Designing a minibinder against a Clan AA aspartic protease

The binder covers a patch of this Flavobacteriales protease made of a short helix, several strands and neighboring loops. It is an 89-residue helical minibinder, and its second and third helices face the target. All structures and effects on binding described here are computed, not measured.

Target sequence: MSPYNSKYLAKNYSSTSFVITPTKHLQLFAEINGVEGEFILDTGASSSCIDFKYADFFNLQVEESEIRAAGAGASNMLTKASEANELKIGNWEEKSMPLVLFDLNHINQALLDHDASIVHGIIGADVLIKSKAILDYHKKMLFLKNKKSIIL

Starting binder: SDEIFREFLRLAQEYENAAEQGEVSEELLREAARRFEDILERFREEARASGGDGEDDDDRFFIMVTQYLRLMLRFFSLLLRRRRRRRAQ

Here is the predicted structure of the unmutated complex.
């Protein structure tokens, strides 16, 4: 067991691995509402989001948005919010995670152009802050602090 | 390709400044989406037409789409916070 794993387990952290792609971005697996997907881990993204095409795949409850984001192809795709989602990363869980729905076509096309697999969404700073995350590039590990279970 | 990439960077700075000043609206978000989508399409078309080293253009395109996504998410997040604050009042 590495010193980092032992240290963070004693502080109620769970861990999961990520890969660094040829484009130098981070990808990992996570579950939304019990369904596994693949995600970019992006510390520069303020919100976590799901490609709107996967709303049914992840069983999202989608709110009607007053905000419409239009692509050059005349699509009037709505930028939507989804509430009360269960997000699981490794053994770390959040039962009430808000998610944004957005069109990830450009990202996924760019990934395909680099011979990388497409992603279902982005895990952003909102999750990382909430989980007090520690990102270890050397070990390729993400550490997330579990919520305390108080059983008294 | 360099010219379009620099155009993108200038546009991204414009909208980043607007977000920092709290100047966000649904209209501004739609305008940003249209302008960024236009630049991204023009970049891809020019890169294909040049027939040059695609690796540099592919890297730049990835940078551009990533920054576009981050900015759009930031704008939408700010708008959602305004709506939730008003409903809580």
């Amino acid at each position: 067991m590495s010193p980092y794993n032992s240290k963070y387990l004693a502080k109620n952290y769970s861990s999961t691995s990520f890969v660094i792609t040829p484009t130098k971005h981070l990808q990992l697996f996570a579950e939304i509402n019990g369904v596994e997907g693949e995600f970019i881990l992006d510390t520069g993204a303020s919100s976590s989001c799901i490609d709107f095409k996967y709303a049914d795949f992840f069983n999202l409850q989608v709110e009607e948005s007053e905000i419409r984001a239009a692509g050059a192809g005349a699509s009037n795709m709505l930028t939507k919010a989804s509430e009360a989602n269960e997000l699981k990363i490794g053994n770390w869980e959040e039962k009430s995670m808000p998610l944004v729905l957005f069109d990830l076509n450009h990202i996924n096309q760019a990934l395909l152009d680099h011979d990388a697999s497409i992603v279902h969404g982005i895990i952003g700073a909102d999750v990382l802050i909430k989980s007090k995350a520690i990102l270890d590039y050397h070990k390729k590990m993400l550490f997330l602090k579990n919520k305390k279970s108080i059983i008294l | 390709s360099d010219e379009i990439f620099r155009e993108f960077l200038r546009l991204a700075q414009e909208y980043e400044n607007a977000a920092e000043q709290g100047e966000v609206s649904e209209e501004l978000l739609r305008e940003a989406a249209r302008r960024f989508e236009d630049i991204l399409e023009r970049f891809r078309e020019e890169a294909r037409a040049s027939g040059g080293d695609g690796e540099d253009d592919d890297d730049r395109f990835f940078i551009m789409v990533t920054q576009y996504l981050r900015l759009m998410l930031r704008f939408f997040s700010l708008l959602l916070r305004r709506r939730r604050r008003r409903r809580a009042q």

What happens when the binder has serine in place of Leu40 and histidine in place of Arg84? The variant ranks lower than the start. Leu40 lies against target His106, which serine hardly reaches, and histidine gives up Arg84's salt bridge to target Glu83. Either loss could be responsible.

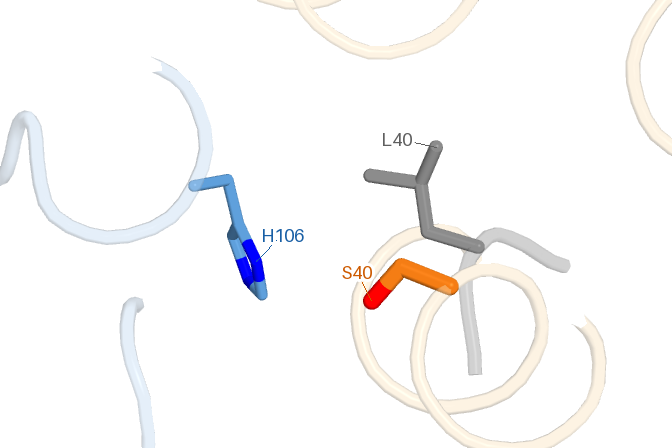
Serine in place of Leu40 near target His106, with the old side chain gray, the new one orange and target residues blue. The close-ups each come from a single predicted structure, whose polar contacts are dashed; the text counts only contacts that most of the models share.

How does the binder fare with tyrosine in place of Arg70, in its third helix? Predicted affinity falls sharply. Both side chains touch target Gly44, but only arginine forms a salt bridge with target Asp42, so the missing charge is a likely cause. Binder Glu37 also loses its hydrogen bond to target His106.

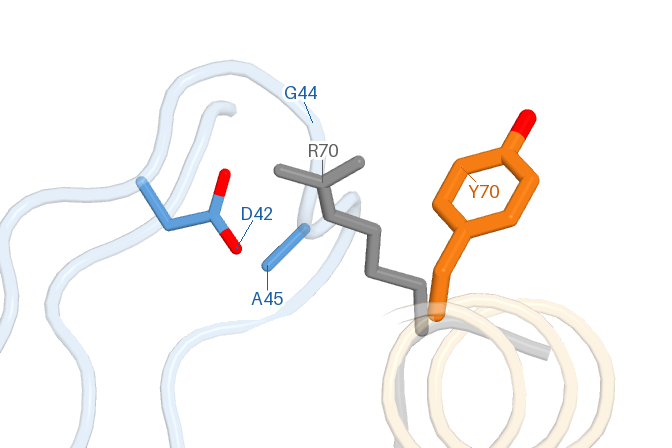
Tyrosine in place of Arg70, with target Asp42, Gly44 and Ala45.

What about glutamate in place of Leu29, in the binder's second helix? The ranking hardly moves. Leucine rests on target Ile67, whereas glutamate only grazes target Met77 and Leu78. This hydrophobic contact appears dispensable.

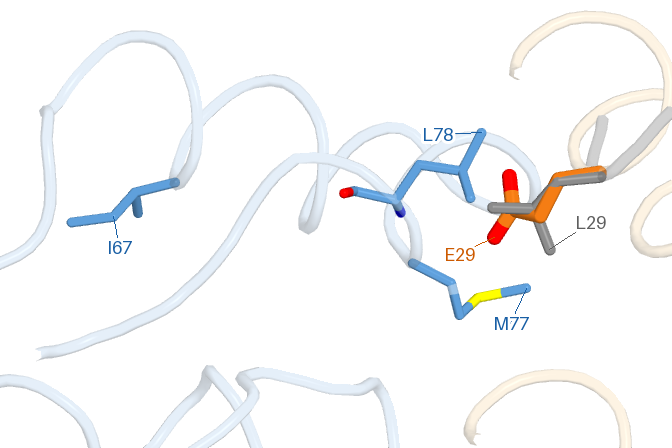
Glutamate in place of Leu29, with target Ile67, Met77 and Leu78.

What does proline in place of binder Arg70 do? The variant is predicted to bind far worse. Proline makes little contact with target Asp42 or Gly44 and cannot form the salt bridge. It may also strain the helix.

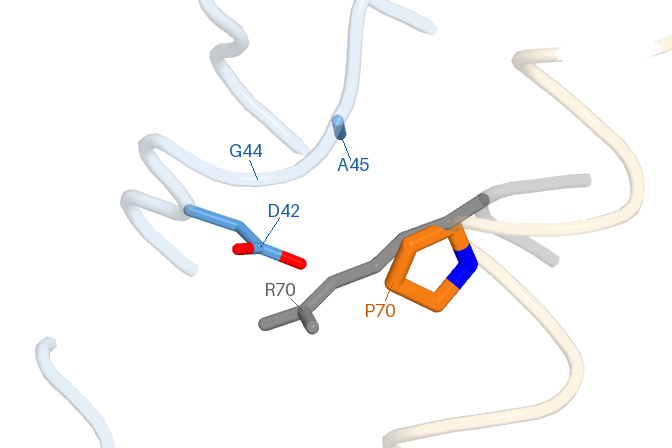
Proline in place of Arg70, with target Asp42, Gly44 and Ala45.

What is the effect of tyrosine in place of binder Phe62? It is predicted to be harmless, without helping. The ring still sits against target Thr23, His25 and Ala110, gaining a hydrogen bond to His25 but leaving Leu111. The gain and loss may cancel.

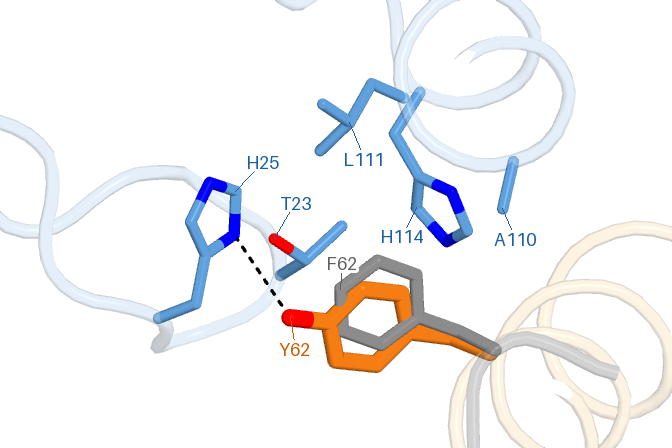
Tyrosine in place of Phe62, with target Thr23, His25, Ala110, Leu111 and His114.

How do tyrosine in place of Phe61 and leucine in place of Phe62 affect the binder? Predicted affinity rises, making this the best design so far, and both mutations carry forward. Phe61 touches target Ala110; tyrosine adds contact with target Gln109 and a hydrogen bond to target His106. Leu62 keeps target Thr23, His25 and Ala110 and trades Leu111 for His114. Binder Arg83 also gains a salt bridge to target Glu66. The new hydrogen bond plausibly helps, but neither mutation is tested alone.

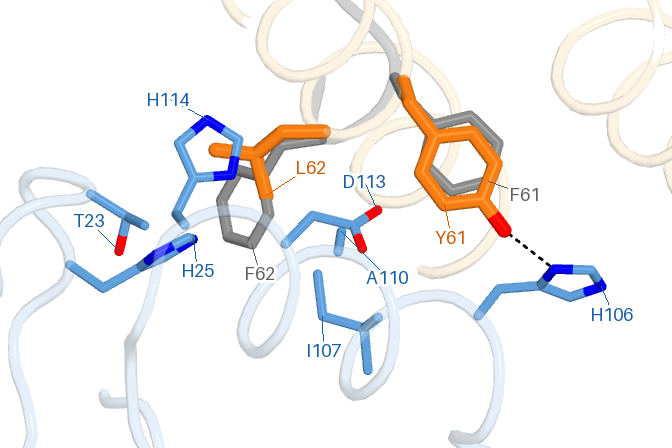
Tyrosine in place of Phe61 and leucine in place of Phe62, with target residues including His25, His106, Ala110 and His114.

What comes of proline in place of binder Glu26? The variant ranks about level with the best design so far. Contact moves from target Ile67 to Ala70 along the same loop. Position 26 lies near the start of its helix, where proline is usually easier to accommodate.

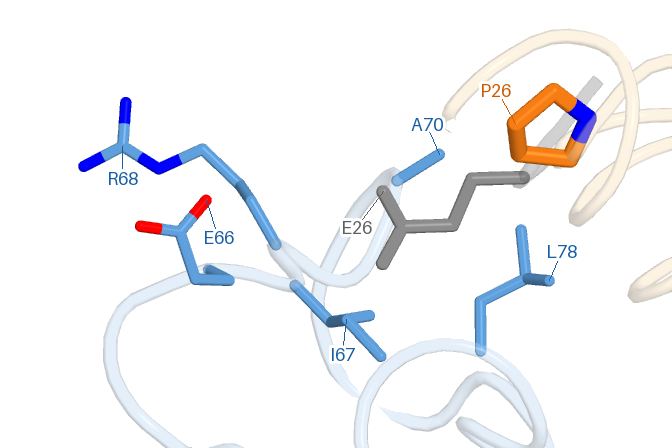
Proline in place of Glu26, with target Glu66, Ile67, Arg68, Ala70 and Leu78.

How does the binder respond to glutamate in place of Arg83? Predicted affinity is essentially unchanged. The salt bridge to target Glu66 disappears, and glutamate merely brushes target Ser65 and Ile67. This charge pair, near the binder's end, seems to contribute little.

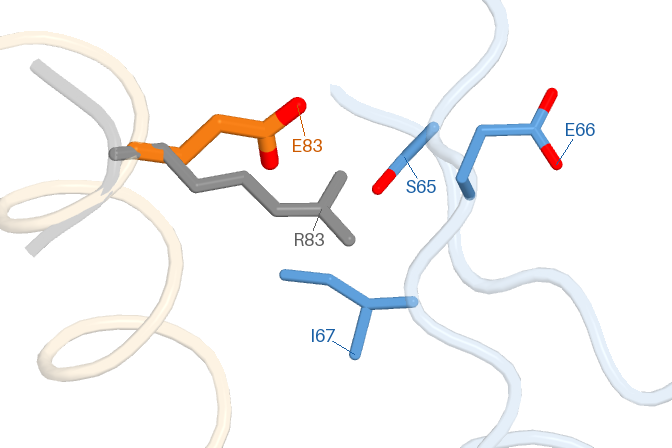
Glutamate in place of Arg83, with target Ser65, Glu66 and Ile67.

What does tyrosine in place of Arg70 do now that the binder carries Tyr61 and Leu62? It is again predicted to be harmful. Contact with target Gly44 survives, but the salt bridge to target Asp42 goes. The binder also shifts on the target, and its Glu37 no longer hydrogen-bonds to target His106.

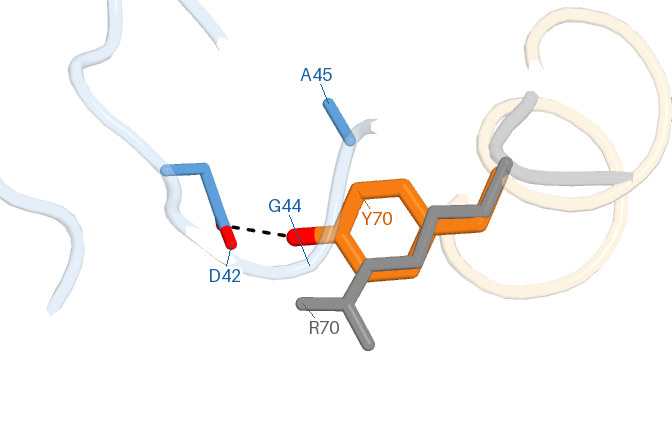
Tyrosine in place of Arg70, with target Asp42, Gly44 and Ala45.

And with glutamine in place of binder Tyr61 alongside tyrosine in place of Arg70? The variant ranks far lower than the best design so far. Glutamine touches target Ala110 but loses Gln109 and the hydrogen bond to His106, while Tyr70 leaves target Asp42 unpaired. The drop exceeds that from Tyr70 alone, suggesting that Tyr61 contributes too.

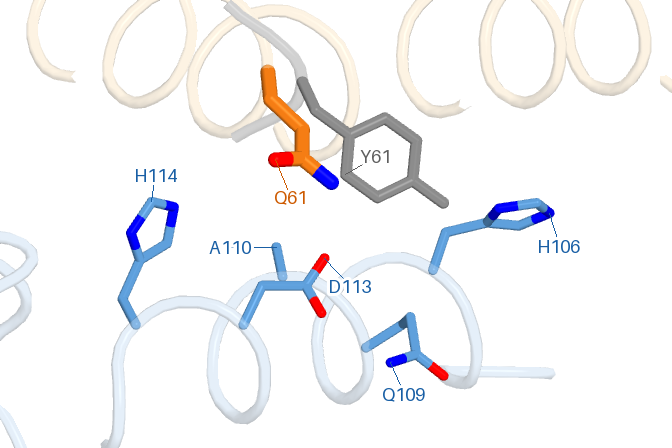
Glutamine in place of Tyr61, with target His106, Gln109, Ala110, Asp113 and His114.

What if the binder has histidine in place of Tyr61 and leucine in place of Arg70? Predicted affinity falls steeply. Histidine lacks tyrosine's hydrogen bond to target His106 and scarcely meets target Ala110. Leucine lies against target Asp42 and Ala45, offering a hydrocarbon to an acid that arginine pairs with. The two effects cannot be separated.

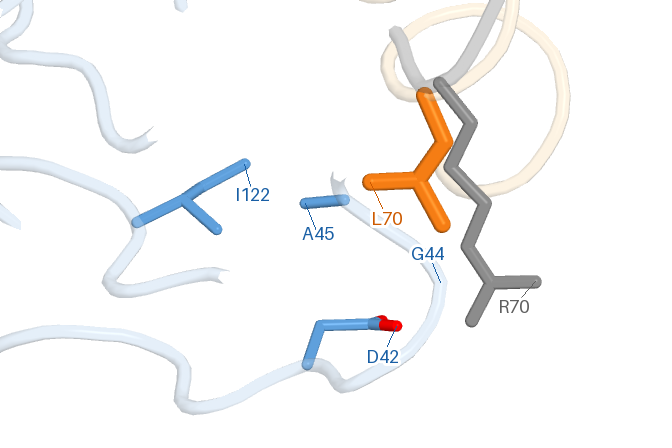
Leucine in place of Arg70, with target Asp42, Gly44, Ala45 and Ile122.

What follows from phenylalanine in place of binder Thr66? The variant is predicted to bind better and becomes the best design so far, so Phe66 stays. Threonine only skims target His25, Asp42 and Ile107, whereas the larger ring settles against His25, Ile40 and Ile107. It probably fills a largely hydrophobic hollow that threonine leaves open. Binder Leu29 and Ala33 also gain contact with target Leu78.

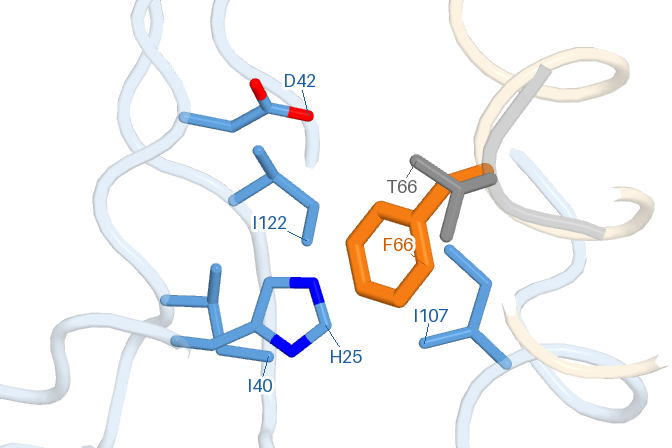
Phenylalanine in place of Thr66, with target His25, Ile40, Asp42, Ile107 and Ile122.

How does the binder do with asparagine in place of Ser77 and methionine in place of Leu79? It ranks much the same. Serine just grazes target Ser47, while asparagine hydrogen-bonds to both Ser46 and Ser47. Methionine keeps leucine's contact with target Ile67. The added bonds bring no evident gain, perhaps because they only replace bonds to water.

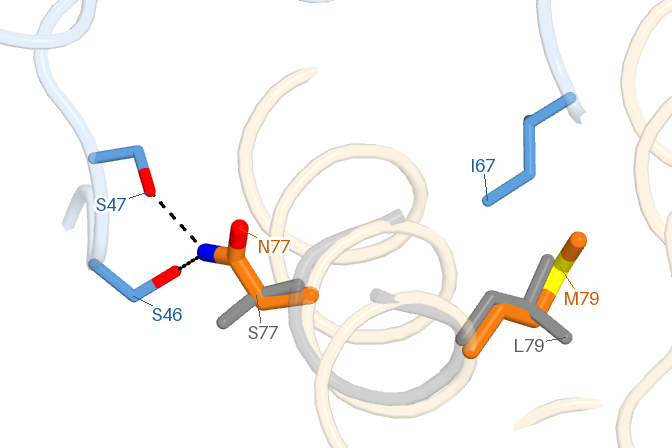
Asparagine in place of Ser77 and methionine in place of Leu79, with target Ser46, Ser47 and Ile67.

What is the result of glutamine in place of binder Asp59 and serine in place of Phe66? The pair is predicted to be very harmful. Glutamine drops aspartate's hydrogen bond to target His114. Serine loses target Ile40 and Ile107 and barely reaches His25, and the binder shifts position. Emptying the hollow is a likely cause, though the mutation at 59 may share responsibility.

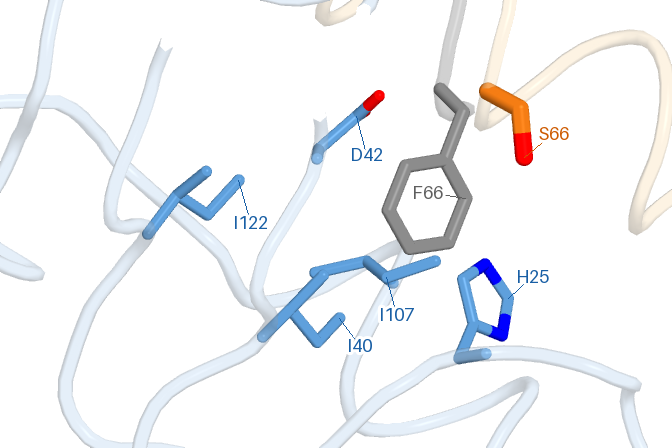
Serine in place of Phe66, with target His25, Ile40, Asp42, Ile107 and Ile122.

What about leucine in place of binder Arg30? Predicted affinity holds steady. Both side chains rest on target Ala69, a nonpolar contact that apparently has no need of arginine's charge.

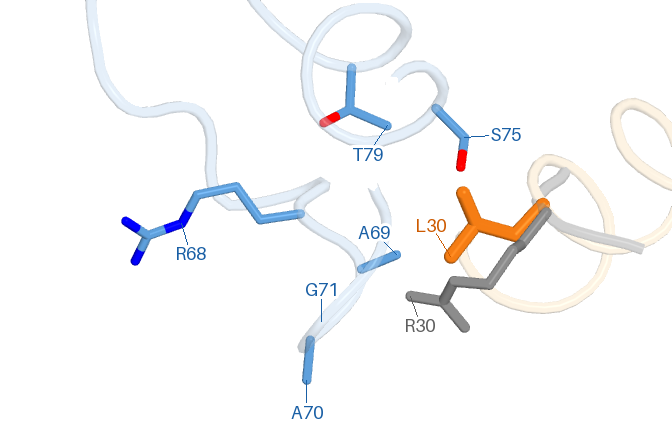
Leucine in place of Arg30, with the target loop at Arg68, Ala69, Ala70 and Gly71.

What happens with threonine in place of binder Phe76 and tyrosine in place of Leu80? The ranking stays about the same. Phe76 contacts target Ile67, Thr79, Lys80 and Val100, while threonine only brushes Val100. Leu80 hardly touches the target, but tyrosine lies against target Lys80 and Ala81 and hydrogen-bonds to the backbone from Thr79 to Ala81. One ring may compensate for the other.

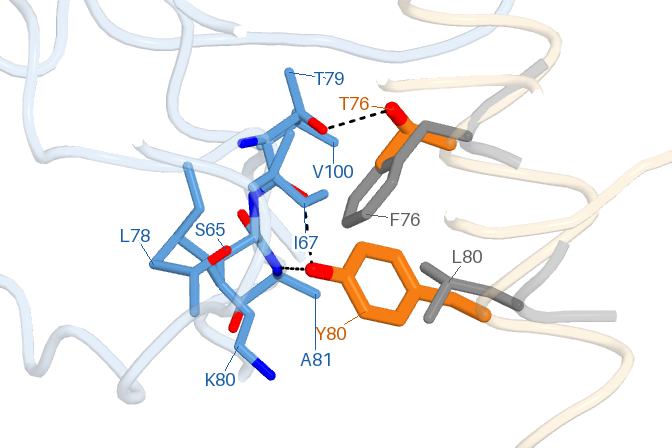
Threonine in place of Phe76 and tyrosine in place of Leu80, with target residues including Ile67, Thr79, Lys80, Ala81 and Val100.

The best design overall carries Tyr61, Leu62 and Phe66. It ranks far higher than the start, and its interface is predicted with confidence.

Final binder: SDEIFREFLRLAQEYENAAEQGEVSEELLREAARRFEDILERFREEARASGGDGEDDDDRYLIMVFQYLRLMLRFFSLLLRRRRRRRAQ

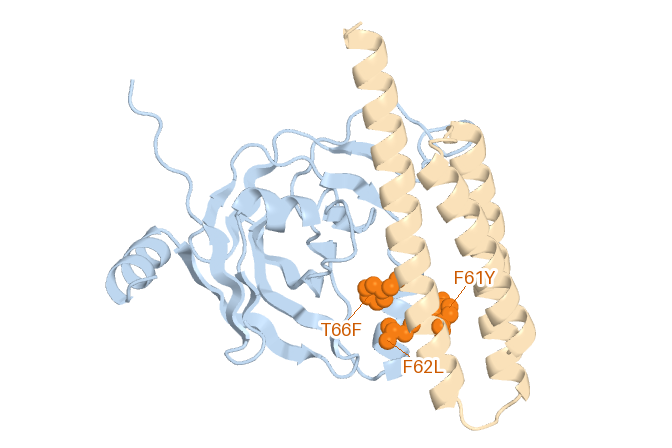
The whole final complex, with the target pale blue, the binder pale orange and side chains that differ from the start as orange spheres.

What, then, does this target want from a binder? The predictions favor arginine at binder position 70, paired with target Asp42, and a large hydrophobic ring at 66, against target His25, Ile40 and Ile107. They also favor tyrosine at 61, hydrogen-bonded to target His106, together with leucine at 62. Binder Val65, Leu69, Met72 and Leu73 cover a hydrophobic stretch including target Val100, Phe102, Ile107 and Ile122, though no variant tests them.

Binder positions 26, 29, 30 and 83 tolerate the mutations tried, and extra hydrogen bonds from 62 or 77 bring no predicted gain. The predictions argue against an uncharged residue at 70 or a small polar one at 66. They also favor keeping Leu40, Asp59 and Arg84, although each is changed only as part of a pair.